# Reading a minibinder's interface with subtilase cytotoxin subunit B

A phenylalanine ring projects from a strand of the target, Salmonella subtilase cytotoxin subunit B, near a tyrosine, a histidine and loops rich in polar residues. An 89-residue minibinder is modelled against this surface. Every structure here is computed, and every binding outcome is a prediction drawn from those models.

Target sequence: MKKITSVCALLSLISSFNASAEWTGDYENISYFSHEVISEFHVGQIDGGAYFCIKAVKADGSSSTPLIACSVSNKSVWAPSFKVLLEQARYFYVTEQSVRIYYDHNVWTNQPFVNTFSTNALVGLSSCSSAATDCFGPGKPKSESKRDVEQ

Starting binder: SSEIEEKLDELYKEMVAVQRGDPGAKVEDEEEDIGNPLYYGPARQKKVNEIRAKMADVEDDLFEERGIDEDDEVAQYNVYNEFENKYLQ

Computed backbone of the complex, before any changes:
């Protein structure tokens, strides 16, 4: 019955490819702004779970619309990162340093939460060196491929 | 509003209905999640992800229609906020 075993192995491989975890660096679905400062920080509860939200603006003051993004401890595929994001967002809020902020839009749907904050999930934070034009972390392609980067 | 904008609004409403478990938004092969009332199972999450993928494609069409470059993150973010406000209207 080797044919049945081969089919099971193939299905297992397919499931493995399709079962990838959500990733902050998935540039097709995840957006980011670099050199932001976290200007506001709020912690609360929704539907029995803790959440926090940040408001961020460009460090150089050029943003016309602040980024508002939230992490919710018990909702979405991003819930497992809540505690780590809370700790890091609080640190960057206190230090007022330049950071890269990753967000996933159209995640939150509860009203009036969306009207108060946004649909955006906070899904990643990276530090930015004040001397560098780039921030640490995954970014959009064309310059991320070894073939596209001349070194 | 364009027909692209109407399609995006329809997809958003469909996503909300699936997330809430509305009767008209049943998901095939849904497993019960007896252990966590705030968690919706893999089948529902898969359906939500399919809808969000369609929304992303429609947003790309809207960016093309408006001449918004794929590297213009500020302009794209302004579009996201525009639709967010429409969902509140």
């Amino acid at each position: 019955m080797k044919k049945i075993t081969s089919v099971c192995a193939l299905l297992s491989l397919i499931s493995s490819f399709n079962a990838s975890a959500e990733w902050t660096g998935d540039y097709e679905n995840i957006s980011y702004f670099s050199h932001e400062v976290i200007s506001e920080f709020h912690v609360g509860q929704i539907d029995g779970g803790a959440y926090f939200c940040i408001k961020a603006v460009k460090a150089d003051g050029s943003s016309s619309t602040p980024l508002i993004a939230c992490s919710v401890s018990n909702k979405s595929v991003w819930a497992p990162s809540f505690k780590v994001l809370l700790e890091q967002a609080r640190y960057f809020y206190v230090t007022e340093q330049s950071v890269r902020i990753y967000y996933d839009h159209n995640v939150w749907t509860n009203q009036p939460f969306v009207n108060t904050f946004s649909t955006n999930a906070l899904v990643g934070l990276s530090s930015c060196s004040s001397a560098a034009t780039d921030c640490f972390g995954p970014g959009k392609p064309k310059s991320e491929s070894k073939r596209d980067v001349e070194q | 509003s364009s027909e692209i904008e109407e399609k995006l609004d329809e997809l958003y409403k469909e996503m909300v209905a699936v997330q809430r478990g509305d009767p008209g938004a049943k998901v095939e092969d849904e497993e019960e999640d007896i252990g966590n009332p705030l968690y919706y199972g893999p089948a529902r999450q898969k359906k939500v992800n399919e809808i969000r993928a369609k929304m992303a494609d429609v947003e790309d069409d809207l960016f093309e229609e408006r001449g918004i470059d794929e590297d213009d993150e500020v302009a794209q973010y302004n579009v996201y906020n525009e639709f967010e406000n429409k969902y509140l209207q």

At the start, the binder's helix 3 lays Y77 against that phenylalanine, target F33, and Y80 against target Y103 and H105. Helix 2 pairs R52 with target D104, and helix 1 rests on target T109. All changes are in the binder. Each mutant is compared with the reference, the best design up to that point.

## Helix 3 and the tail

What follows from D29G with V74E?

Prediction: Affinity increases greatly in the model, and this mutant becomes the reference. V74 only grazes target F33, while glutamate also reaches S64 and T65, whose hydroxyls plausibly suit a polar neighbor. Loop position 29 makes no lasting contact either way. The binder shifts, and its Y12 gains a hydrogen bond to the backbone of target W108. Neither change can be credited alone.

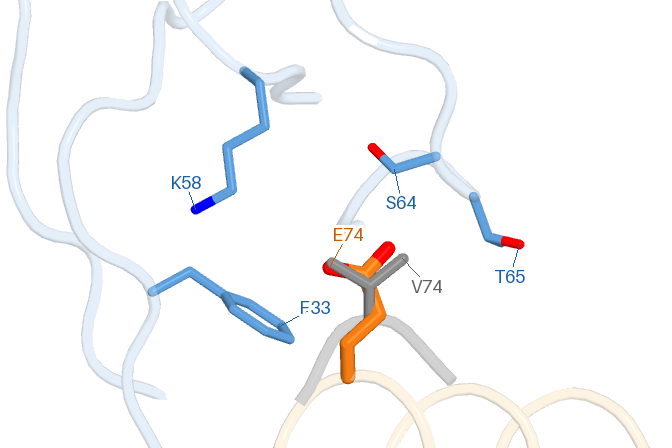
V74E beside target F33, K58, S64 and T65, with the old side chain gray, the new one orange and target residues blue. The close-ups each come from a single predicted structure, whose polar contacts are dashed; the text goes by what most predictions agree on, which may be fewer bonds.

How does a mutant with D57Q, E74A and Q89L compare?

Prediction: It scores far below the reference. Alanine gives up E74's light contact with target S64 and T65, and L89 loses the backbone hydrogen bond that Q89 makes to target N115. Position 57 stays clear of the target. The lost polar contacts may explain the drop.

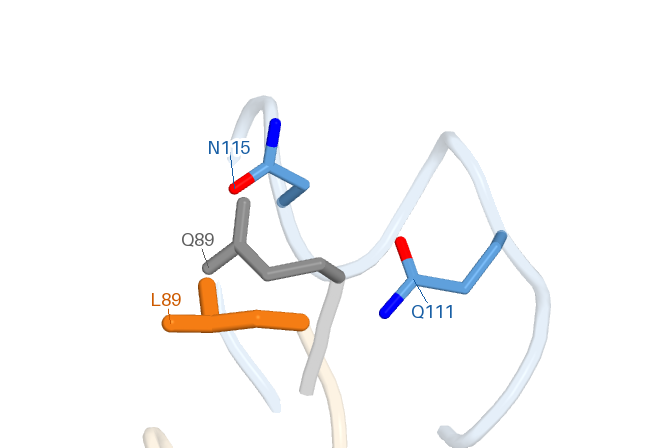
Q89L near target Q111 and N115.

What about E50H with L88F?

Prediction: The mutant is less likely to bind, by the model. In the binder's tail, phenylalanine extends leucine's contact with target V114 to T109 and T119, and its backbone bonds to Q111. Position 50 has no steady contact. The binder moves, however, and its Y12 leaves target W108 and T109, which may offset the gain.

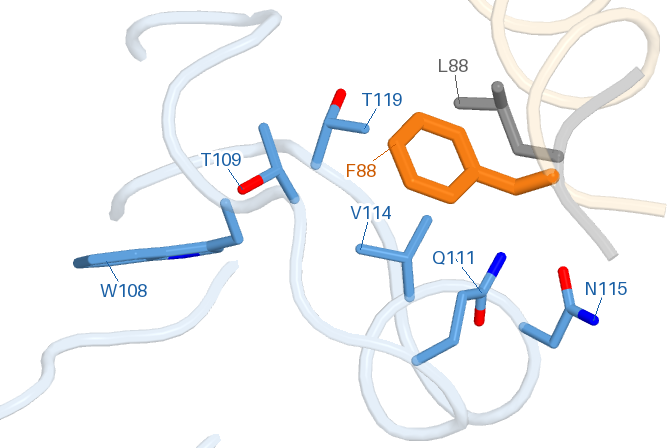
L88F among target W108, T109, Q111, V114, N115 and T119.

What is the effect of E70K with Y80H?

Prediction: Computed affinity falls sharply. The smaller ring of H80 keeps target H105 but loses Y103. In the loop before helix 3, K70 loses the backbone hydrogen bond to target K140 and puts a positive charge near it. Either change could be costly.

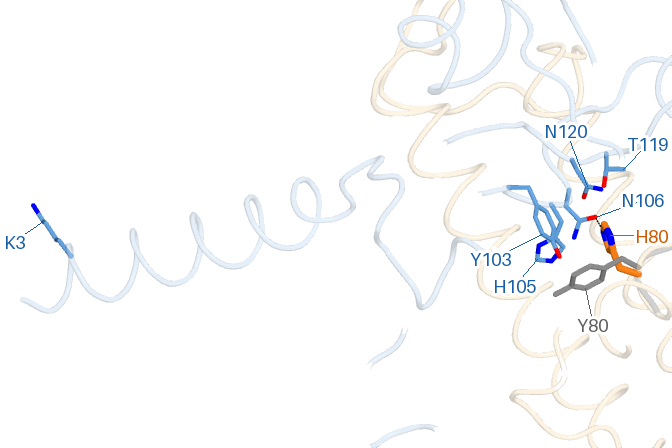
Y80H with target Y103, H105, N106 and T119.

## Helix 1 and the following loop

How do Q19A and L38I fare together?

Prediction: Affinity is lower in the model. L38 touches only target D47, whereas I38, in a shifted pose, nestles among I46, D47, K75, W108, N110 and F113. But alanine cannot make Q19's hydrogen bond to target T109, and the binder's Y12 and V16 lose that threonine too. Helix 1 may be losing more than the loop gains.

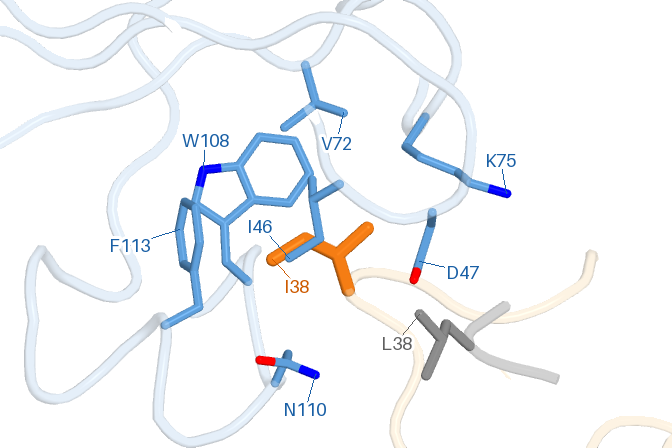
L38I near target I46, D47, W108 and F113, with the old binder laid onto the new pose.

What happens with Y12S and D57W?

Prediction: The pair is expected to be very damaging. Y12 lies against target T109 and hydrogen-bonds to the W108 backbone; the short serine does neither. Position 57 still makes no lasting contact, so losing the tyrosine is the likelier cause.

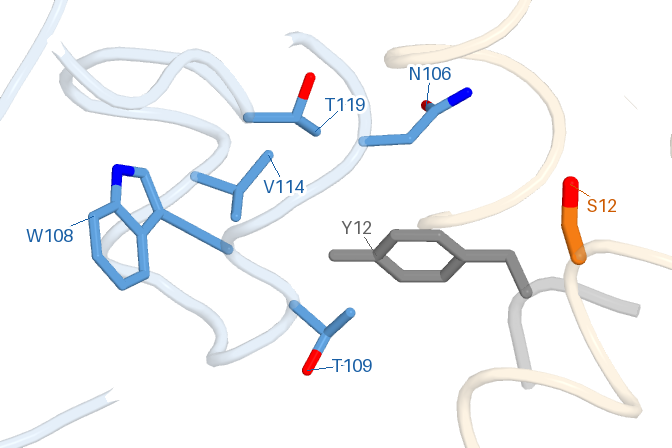
Y12S beside target N106, W108 and T109.

## Across the three helices

What do N78L, N81D and E84M do?

Prediction: The mutant scores far below the reference, and the model cannot place it reliably. In the reference, N78 hydrogen-bonds to target T65, N81 brushes it, and E84 bonds to T119. Leucine and methionine side chains cannot replace those bonds, a possible reason for the loss.

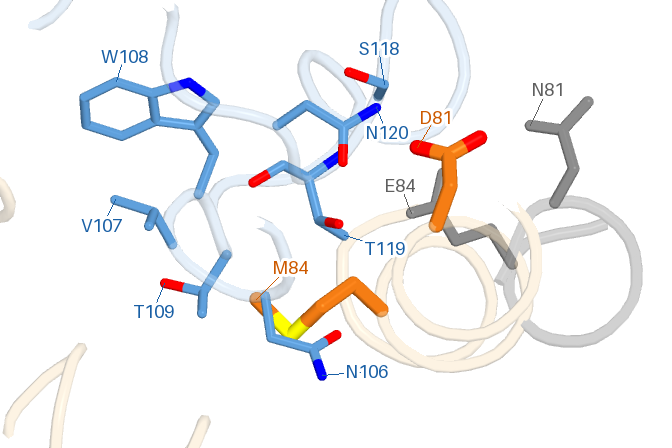
E84M and N81D near target N106, S118, T119 and N120, with the mutant laid onto the earlier pose.

And Y12R, A56D and Y77Q?

Prediction: Binding is far less likely, by the model, and the pose is uncertain. Besides replacing Y12 at target W108 and T109, this removes the Y77 ring, which fits among target F33, T65, P66, L67 and Y103 while bonding to the backbone of P66 and I68. Glutamine probably cannot fill that largely nonpolar space. A56 has no steady contact to lose.

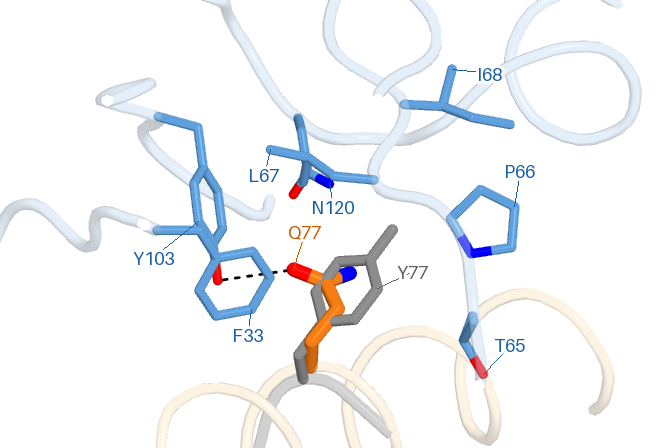
Y77Q among target F33, L67, I68 and Y103.

Where do E59S, E70I and Y80Q leave the design?

Prediction: Modelled affinity decreases steeply. Serine drops E59's hydrogen bonds to target H105 and N106, I70 trades the K140 bond for contact with target R147, and Q80 loses target Y103. New bonds from binder N78 and E84 apparently do not compensate.

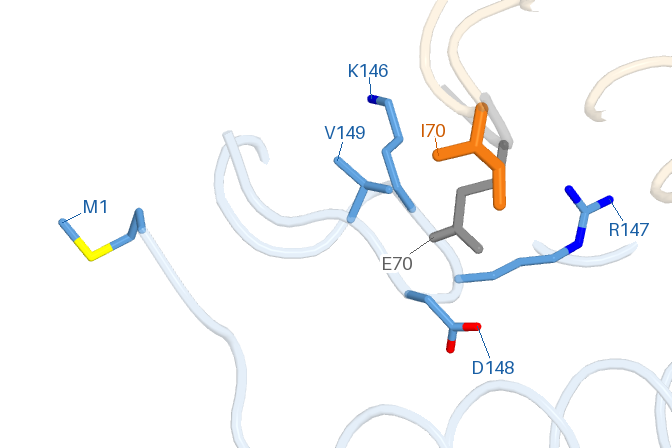
E70I near target K146, R147 and D148.

What if Y12R and Y77Q are made without A56D?

Prediction: This mutant also scores far below the reference, with no dependable pose. Replacing the tyrosines that face target T109 and F33 is therefore enough, though their separate shares are unknown.

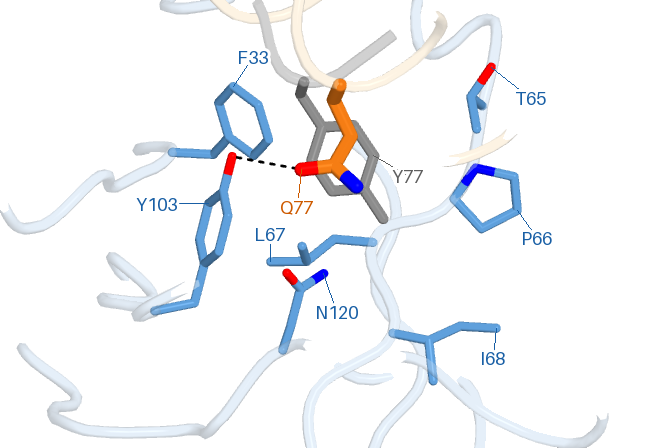
Y77Q with target F33, T65, P66, L67 and Y103.

How does Y12Q with E70R compare?

Prediction: Expected affinity is much lower. Q12 only skims target N106 and T109 and loses the W108 bond. R70 keeps the backbone bond to target K140, although its charge is reversed. The missing ring is the more visible loss.

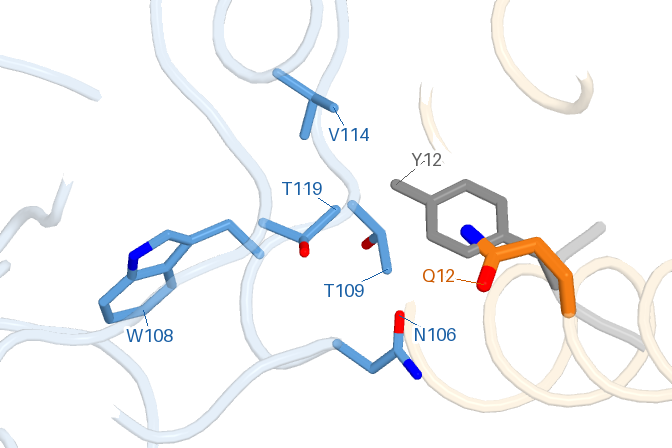
Y12Q near target N106, W108 and T109.

## The loop after helix 1 and its neighbors

What comes of L38I, R52K and A56V?

Prediction: The mutant scores above the reference and replaces it. I38 again settles against target I46, W108 and F113, with backbone bonds to D47 and T109. K52 keeps the salt bridge to target D104 and the bond to the H105 backbone, but loses the one to N106. V56 lightly meets target E28 and N29. Binder Y12 and V16 again leave target T109, so that loss alone cannot explain the earlier L38I result. Keeping Q19 may matter, as may the helix 2 changes.

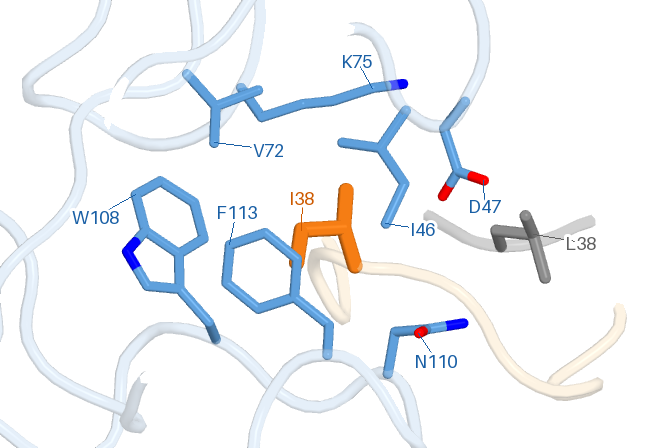
L38I near target I46, K75, W108 and F113, with the old binder laid onto the new pose.

What about Y40M, E73M and E74P?

Prediction: Computed affinity decreases. In the updated reference, E73 forms a salt bridge with target K58 and hydrogen-bonds to S34, while E74 bonds to S64 and T65. M73 and P74 lose these links, and proline may strain the helix. M40 still lies on target V107 and T109 but loses tyrosine's bond to the N106 backbone.

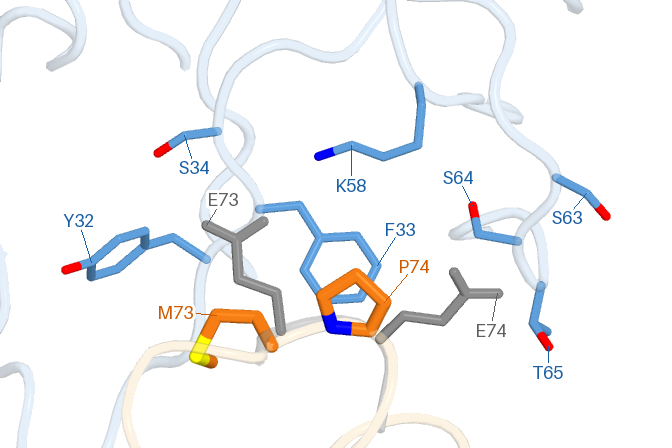
E74P and E73M facing target F33, S34, K58, S64 and T65.

## Facing the target's strands and N106

What is the result of V56Y, Y77N and Y80N?

Prediction: The combination is highly damaging in the model. N77 touches target F33 and bonds to the Y32 backbone, but loses T65, L67 and Y103. N80 also gives up target Y103, and Y56 makes only glancing contacts. Small amides seem poor substitutes for these rings.

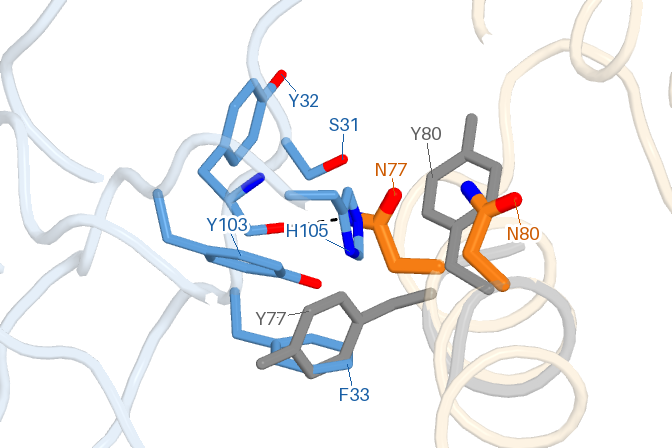
Y77N and Y80N near target Y32, F33, Y103 and H105, with the old binder laid onto the new pose.

How do M15Y and K46M fare?

Prediction: The mutant scores well below the reference. Y15 keeps methionine's contact with target N106 and adds a bond to its backbone, while position 46 stays out of contact. Binder Y40 loses its own bond to that backbone, and E74 loosens from target S64 and T65. These exchanges do not clearly explain so large a drop.

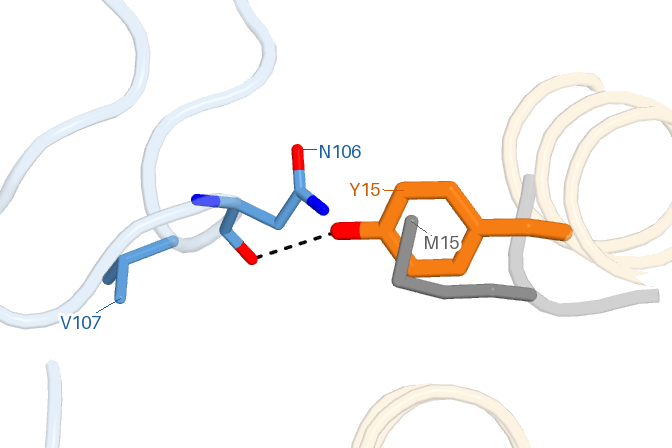
M15Y beside target N106 and V107.

What do E73L and E84V do?

Prediction: The mutant is much less likely to bind, by the model, which finds no trustworthy placement. Nonpolar side chains cannot reproduce E73's links to target K58 and S34, or E84's hydrogen bonds to target H105 and T119.

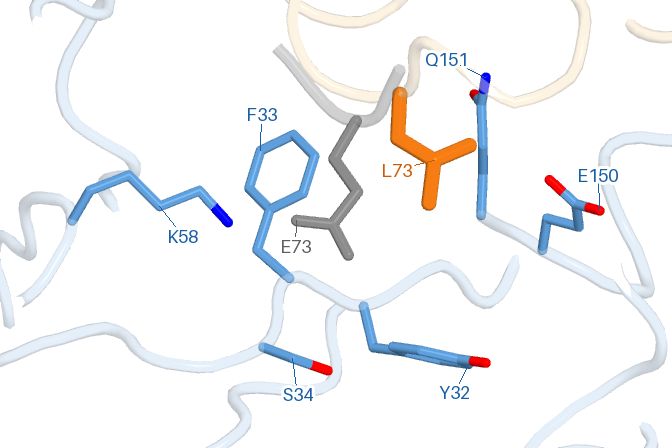
E73L near target F33, S34 and K58.

What happens with Y12K, Q76I and Y77F?

Prediction: Modelled affinity is far lower. F77 keeps the ring contacts around target F33 but, lacking a hydroxyl, loses the bonds to I68 and N120. Position 12 touches only lightly before and after, and I76 loses a faint contact with target K140. The hydroxyl may matter, but the binder also shifts, pulling its N36 from target N110 and Q111.

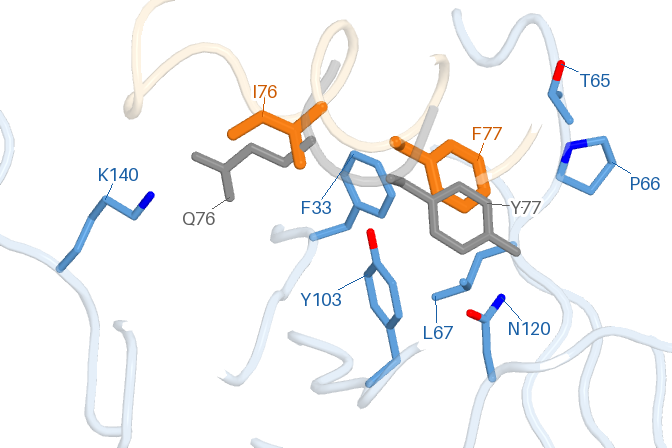
Y77F and Q76I with target F33, L67, Y103, N120 and K140.

And A43G with L88Y?

Prediction: The pair is expected to be advantageous and is carried forward. Y88 retains the backbone bond to target Q111 and adds contact with N106 and T119, while binder Y12 gains a hydrogen bond to target N106. Position 43 makes no steady contact. Tyrosine may suit these polar neighbors better than phenylalanine, but the two come with different partner changes and references.

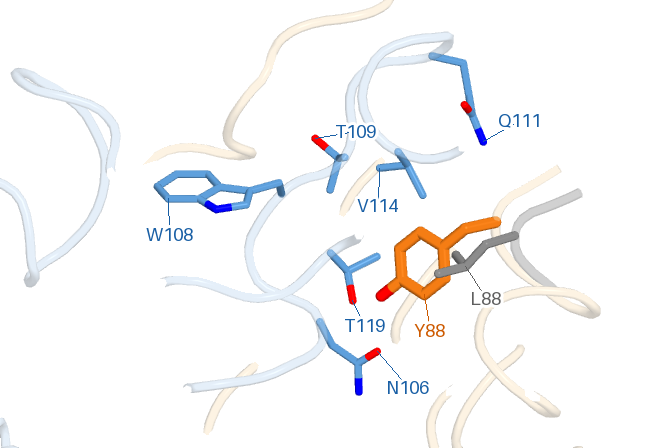
L88Y among target N106, Q111, V114 and T119.

## What the target asks of a binder

That last mutant is the best overall. It carries D29G, L38I, A43G, R52K, A56V, V74E and L88Y, and scores far above the start, with a confidently predicted interface.

Final binder: SSEIEEKLDELYKEMVAVQRGDPGAKVEGEEEDIGNPIYYGPGRQKKVNEIKAKMVDVEDDLFEERGIDEDDEEAQYNVYNEFENKYYQ

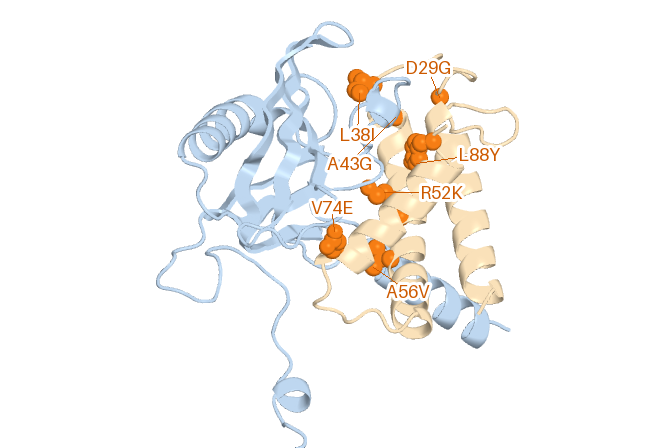
The final complex, with the target pale blue, the binder pale orange and side chains that differ from the start as orange spheres.

Every mutant combines changes, so preferences at single positions are inferences. The predictions favor tyrosines at binder position 77, against target F33, L67 and Y103, and at 80, against target Y103 and H105. Around them they favor hydrogen-bonding side chains: E73 for target K58 and S34, E74 and N78 for target S64 and T65, and E84 for target T119.

Elsewhere, the favored design has a positive charge at 52 for target D104, isoleucine at 38 among target I46, W108 and F113, and Y12, M15, Q19 and Y88 around target N106. The predictions argue against replacing the tyrosines at 12, 77 and 80, or making the polar side chains of helix 3 nonpolar. Extra contacts at one position offer little assurance when established ones are lost elsewhere.